Mutations in a minibinder against a Bacillota glycosyl transferase

Glycosyl transferase target: MLNKNINIKVILLQLKMFYRTQRDLATAINKTVDAYWNDEIEEKQLVKTIRALHKNNPNKLLKEEKFTTVIQQHCGKRRLEVVKRILDINW

Starting 66-residue minibinder: NNENSGETIEEKLEKIVEEAIKFAISLIKKMIANGEPLTPEAIARVIFRVELKAFKLLDELDKEQQ

Backbone model:
Amino acid sequence: MLNKNINIKVILLQLKMFYRTQRDLATAINKTVDAYWNDEIEEKQLVKTIRALHKNNPNKLLKEEKFTTVIQQHCGKRRLEVVKRILDINW
Amino acid sequence: NNENSGETIEEKLEKIVEEAIKFAISLIKKMIANGEPLTPEAIARVIFRVELKAFKLLDELDKEQQ
């Protein structure tokens, strides 16, 4: 319990809400999904963080309602399946 | 633990399904132990977590198949 709470705080403090490039956004997405897969954050925080990354970085995640090529290359299809499930978008 | 030496892709996929089912059962057991009602909303959260677990296991398999 204590170690899990410390990891959550460190992860949250290191994540920005805004990123200049699609690659930096992809890295933030990967960090978030990986933290969930490693039991460092729970589903509520995962959903909240992914939604915030999308909201605060318009036009970097999606182009014509599809993941951009840079996002696809850097996140990979399985992490993007997680993101798609959370954002309720078709891919 | 999934040790992949010499296994077919079909055998690896079978282990992923088996692990996902075990995870689902463990979540339901925890809900019962904690006295949580098995409402449709609670079941939906279990399904969501199992789906994300399956994506993790598939990601690991994809990396092995490079």
């Amino acid at each position: 319990m204590l170690n899990k709470n410390i990891n959550i705080k460190v992860i949250l403090l290191q994540l920005k809400m805004f990123y200049r490039t699609q690659r930096d956004l992809a890295t933030a997405i990967n960090k978030t999904v990986d933290a969930y897969w490693n039991d460092e954050i729970e589903e509520k925080q995962l959903v909240k963080t992914i939604r915030a990354l999308h909201k605060n970085n318009p036009n970097k995640l999606l182009k014509e309602e599809k993941f951009t090529t840079v996002i696809q290359q850097h996140c990979g299809k399985r992490r993007l399946e997680v993101v798609k499930r959370i954002l309720d978008i078709n891919w | 633990n999934n040790e992949n030496s010499g296994e077919t892709i079909e055998e690896k996929l079978e282990k992923i399904v088996e692990e996902a089912i075990k995870f689902a059962i463990s979540l339901i057991k925890k809900m019962i132990a904690n006295g949580e009602p098995l409402t449709p909303e609670a079941i939906a959260r279990v399904i969501f977590r199992v789906e994300l677990k399956a994506f993790k296991l598939l990601d690991e398999l994809d990396k092995e198949q490079q």

The site was largely helical, with hydrophobic target residues, including Y36, W37 and V82, alongside the charged E43, R78, R79 and R85. The binder met it with its second helix. All structures and binding effects described here were computed, not measured. Each mutant was compared with its parent, the best design up to that point. Residues belong to the binder unless assigned to the target.

Once L52I, F55T and K56V were introduced, the design became a far weaker predicted binder. In the parent, L52 had lain against target Y36 and V82, F55 against target E81 and V82, and K56 against target W37. The mutant could not be placed reliably, and no single mutation could be blamed.

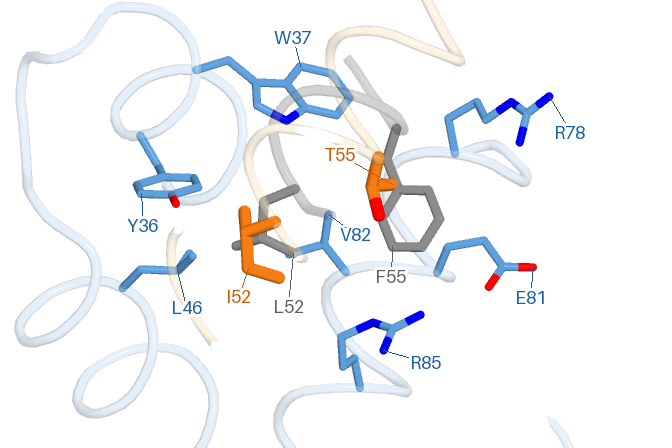
L52I and F55T near target Y36, W37, E81 and V82, with old side chains gray, new ones orange and target residues blue. Each close-up shows one of several predicted models, with close polar atoms joined by dashes; only those that persist from model to model count as bonds in the text.

L52F, compared with the parent, was predicted to reduce affinity sharply. Phenylalanine kept the leucine's contacts, including a backbone hydrogen bond to target W37, and also reached target L46, R85 and I86. However, F48 parted from target I86, and R49 lost its salt bridge to target E43. The larger ring may have gained its contacts by displacing its neighbours.

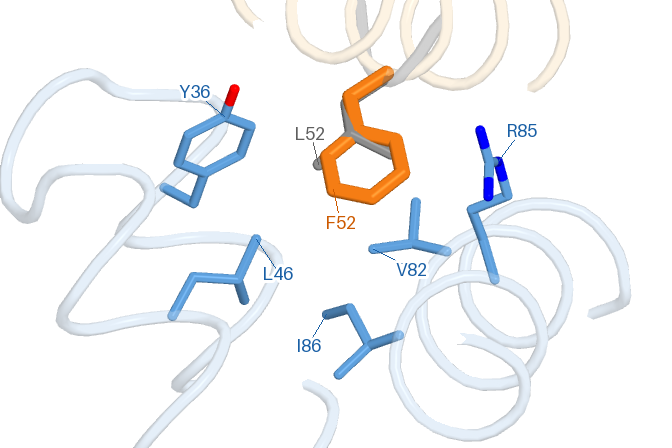
L52F among target Y36, L46, V82, R85 and I86.

The computed consequence of F48W was weakened binding. Tryptophan still touched target E43, V47 and I86, as phenylalanine had, but no longer target R85. Its bulkier ring was perhaps harder to accommodate.

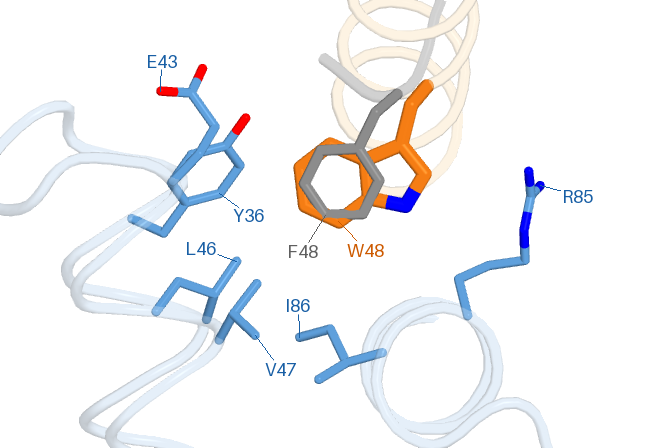
F48W beside target E43, V47, R85 and I86.

The modelled binding outcome for K56V was a large loss. The lysine had rested on target W37 and hydrogen-bonded to its backbone, whereas the mutant had no dependable bound structure. Valine's short side chain cannot donate a hydrogen bond, which may explain the loss.

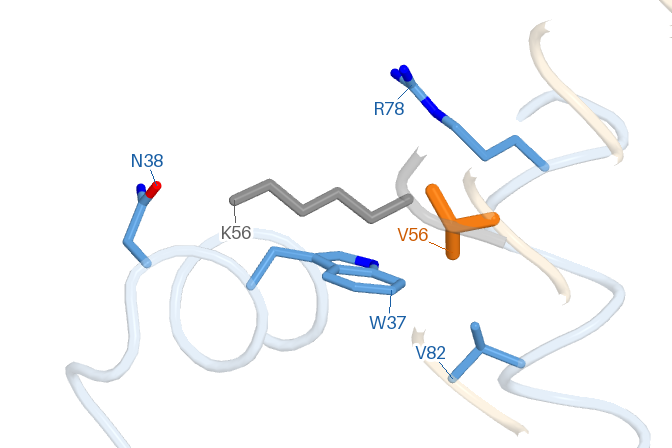
K56V with target W37, N38, R78 and V82.

With R45L in place, the design became a tighter predicted binder. This second-helix arginine had made no consistent contact, while leucine settled against target E43. A nonpolar side chain can cover the hydrocarbon portion of a glutamate, a possible source of the gain. R45L was carried forward.

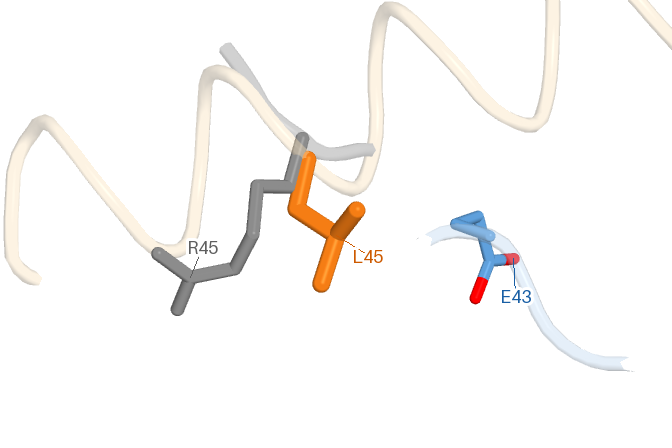
R45L next to target E43.

K56Y, relative to the new parent, was predicted to lower affinity greatly, and its position on the target was uncertain. Tyrosine can donate a hydrogen bond, but its rigid ring probably could not reproduce the flexible lysine's approach to the backbone of target W37.

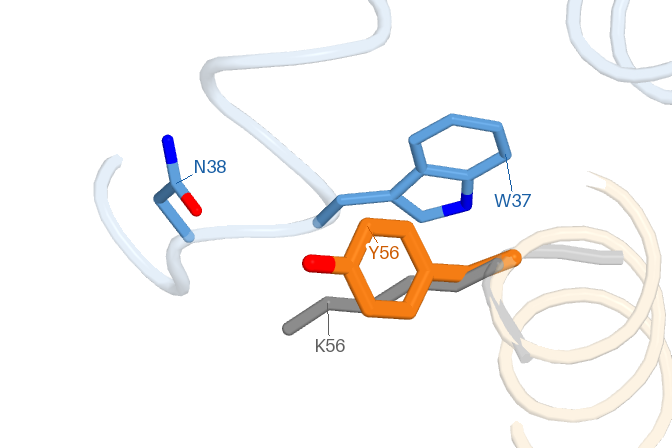
K56Y laid onto the parent's pose near target W37 and N38.

The expected consequence of K56V, now combined with the inherited L45, was greatly weakened binding. Again no reliable complex emerged, suggesting that L45 could not compensate for removing the lysine's interactions with target W37.

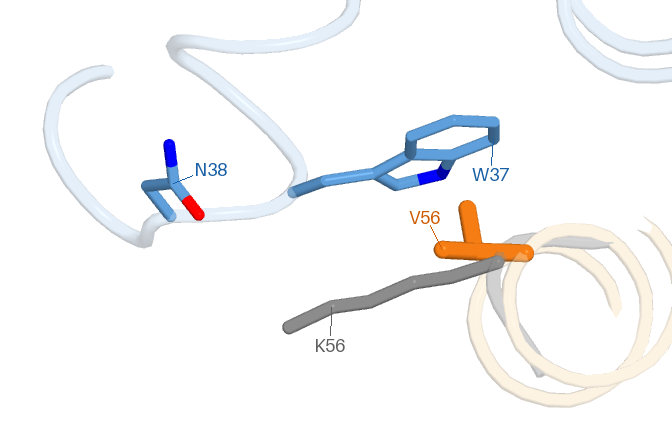
K56V superimposed on the parent's pose beside target W37 and N38.

For K29Q, L52I and A54G together, the predicted binding outcome was a gain. Isoleucine retained the leucine's contacts with target Y36, W37 and V82 and added target R85. Positions 29, in the first helix, and 54, in the second, made no persistent contact before or after. Elsewhere, F48 exchanged target V47 for target L46, and D59 gained a salt bridge to target R79. Isoleucine's different branching may have adjusted how the helix sat, although its contribution was not isolated. All three mutations were retained.

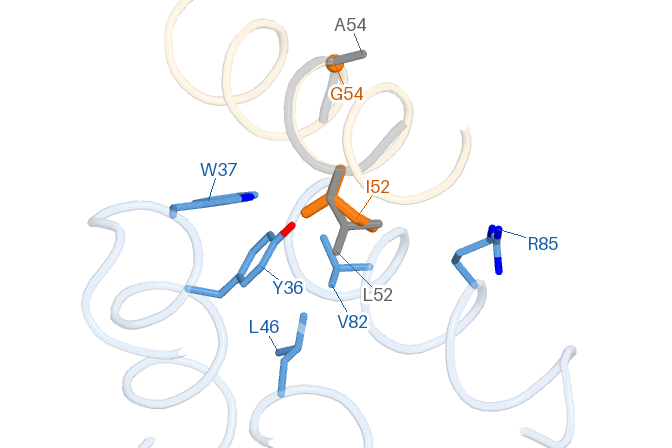
L52I and A54G with target Y36, W37, V82 and R85.

Once S5E, L27E and V46I were introduced, modelled binding was neither appreciably tighter nor weaker. These positions lay in a loop, the first helix and the second helix, respectively, and none engaged the target steadily with either side chain. The parent was kept.

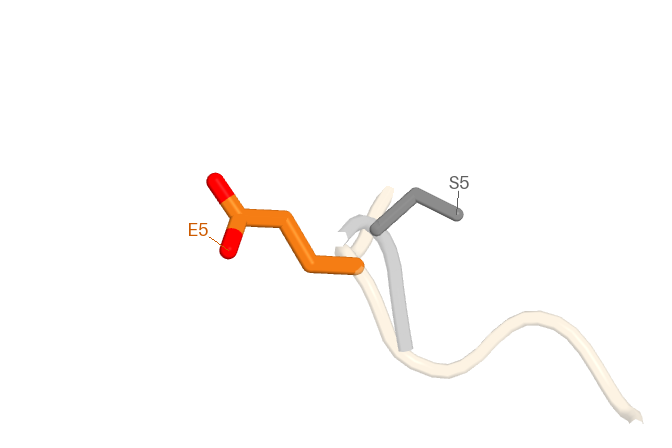
S5E, with no target residue close enough to draw.

F48A, compared with the parent, was predicted to enhance affinity. Phenylalanine had contacted target E43, L46, R85 and I86, whereas alanine touched only the target loop residue W91. That tryptophan also gained contacts with R49, I52 and L45, which left target E43. Removing the ring apparently made room for target W91 against the helix, a reading consistent with the earlier penalty for enlarging position 48. F48A joined the parent.

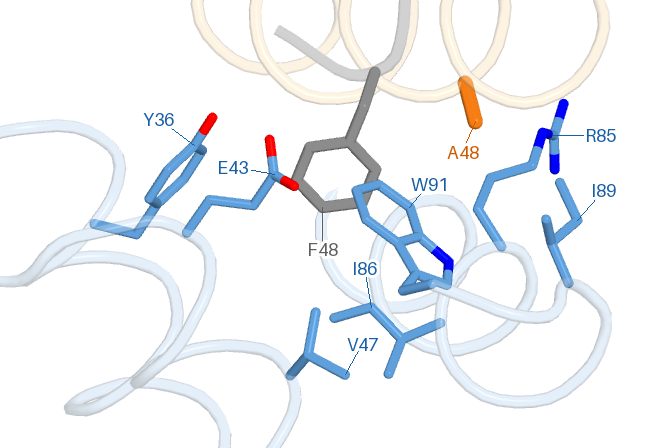
F48A among target E43, R85, I86 and W91.

The computed consequence of D59L was much weaker binding, without a well-defined complex. Aspartate had lain against target W37 and R78 and paired with target R79. Leucine removed a negative charge beside two arginines, probably leaving this basic patch less well complemented.

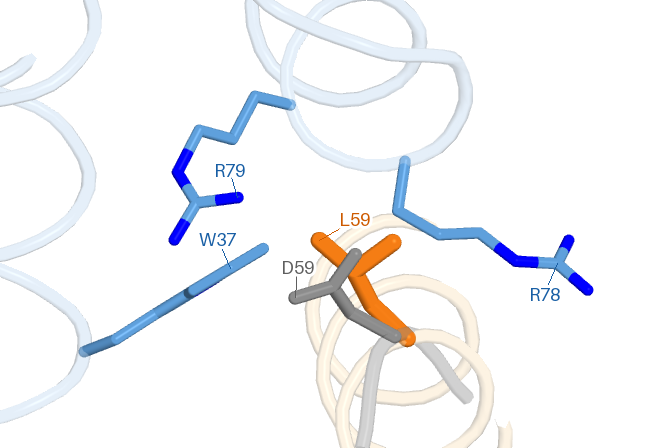
D59L laid onto the parent's pose near target W37, R78 and R79.

The predicted binding outcome for E3P was essentially no change. Neither glutamate nor proline at this N-terminal loop position made lasting contact with the target, and the mutation was not adopted.

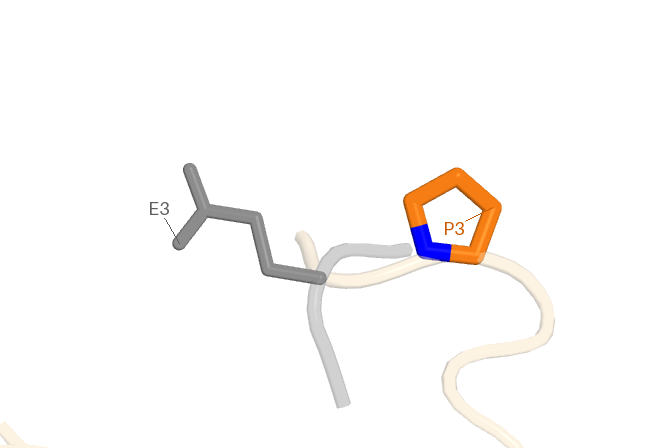
E3P, with the parent laid onto the mutant's pose and no target residue near enough to show.

With E51Q, I52W and F55Y introduced, the design became a far weaker predicted binder and could not be positioned with confidence. E51 had formed a salt bridge with target R85, while I52 and F55 had both covered target V82 and R85. Lost charge pairing or crowding could have been responsible, the latter echoing L52F, but the effects were not separated.

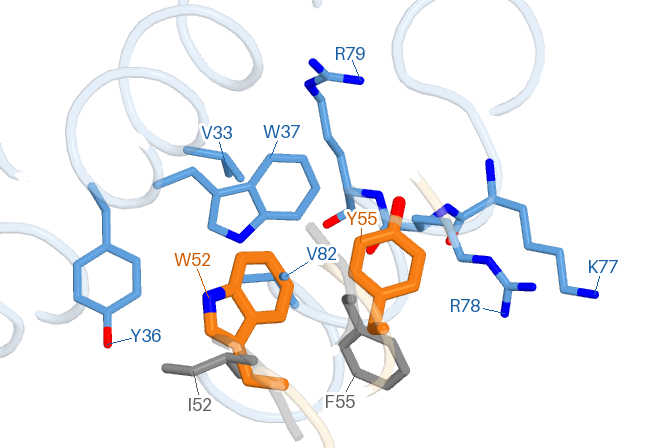
I52W and F55Y overlaid on the parent's pose near target Y36, W37, R78 and V82.

F55M, relative to the parent, was predicted to reduce affinity. In this parent, phenylalanine spanned target R78, E81, V82 and R85, and methionine kept all but R85. A broad, flat ring probably covered this surface better than a narrow, flexible chain.

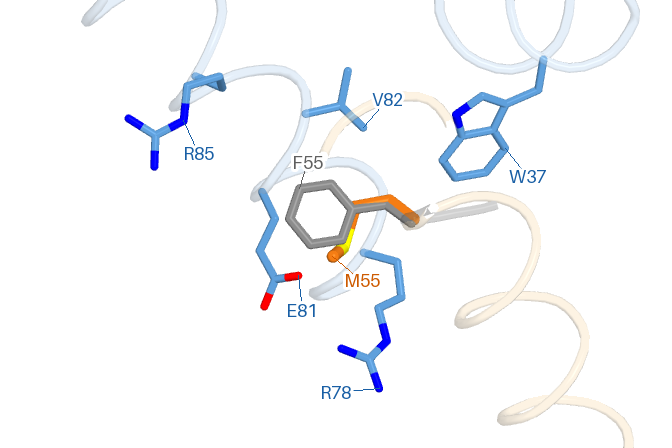
F55M with target R78, E81, V82 and R85.

The modelled consequence of L45F, R49K and K53E was severely weakened binding, with no trustworthy bound arrangement. L45 and R49 had touched target W91, and R49 and K53 had formed salt bridges with target E43 and D39, respectively. Reversing the charge opposite target D39 could have caused repulsion, though either accompanying mutation might also have contributed.

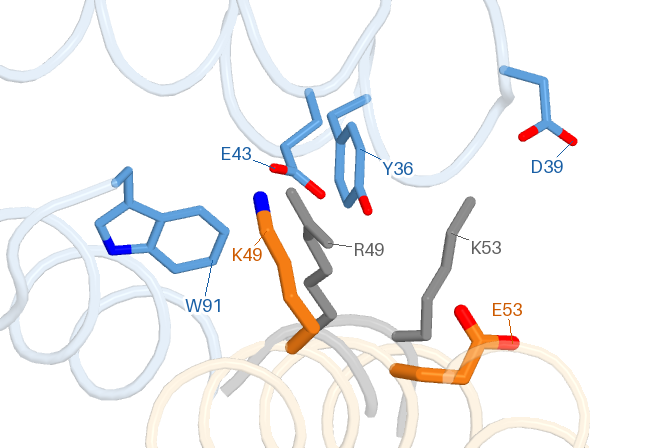
R49K and K53E laid onto the parent's pose near target Y36, D39, E43 and W91.

For K53F, the computed binding outcome was a large loss. Lysine had leaned on target Y36 as well as pairing with target D39. Phenylalanine held no stable contact, and I52 also separated from target R85. The position appeared to need a flexible, positive side chain, and the parent was retained.

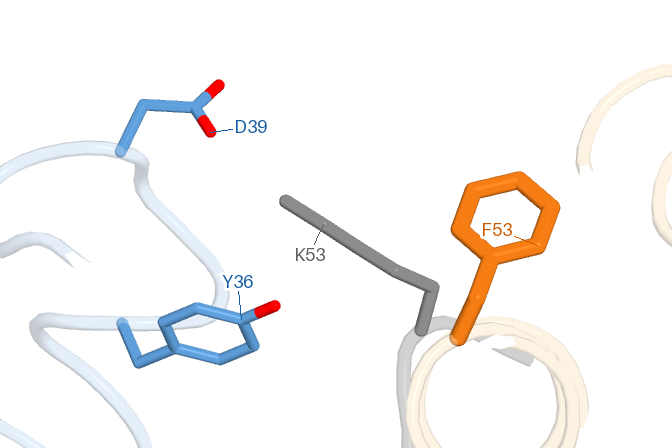
K53F beside target Y36 and D39.

The best design carried K29Q, R45L, F48A, L52I and A54G and was predicted to bind far better than the starting design, through a confidently modelled interface.

Final sequence: NNENSGETIEEKLEKIVEEAIKFAISLIQKMIANGEPLTPEAIALVIARVEIKGFKLLDELDKEQQ

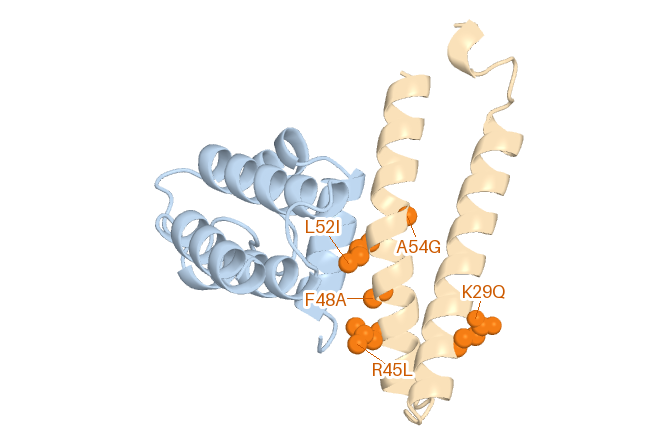
The whole final complex, with the target pale blue, the binder pale orange and side chains differing from the start as orange spheres.

Overall, the predictions favored a helix with a closely fitted hydrophobic centre. Leucine at 45 and a small alanine at 48 accommodated target W91, isoleucine at 52 met target Y36 and V82, and phenylalanine at 55 covered target V82 and its charged neighbours. Around this centre, they favored lysine at 53 for target D39, lysine at 56 for the backbone of target W37, and aspartate at 59 for target R79. R49, E51 and D62 supplied further salt bridges to target E43, R85 and R78, respectively, but were not tested individually. Mutants changed only at noncontacting positions made little difference unless a new contact formed. The predictions argued against aromatic bulk at 48 or 52, methionine at 55, and hydrophobic or aromatic replacements for the charged residues at 53, 56 and 59.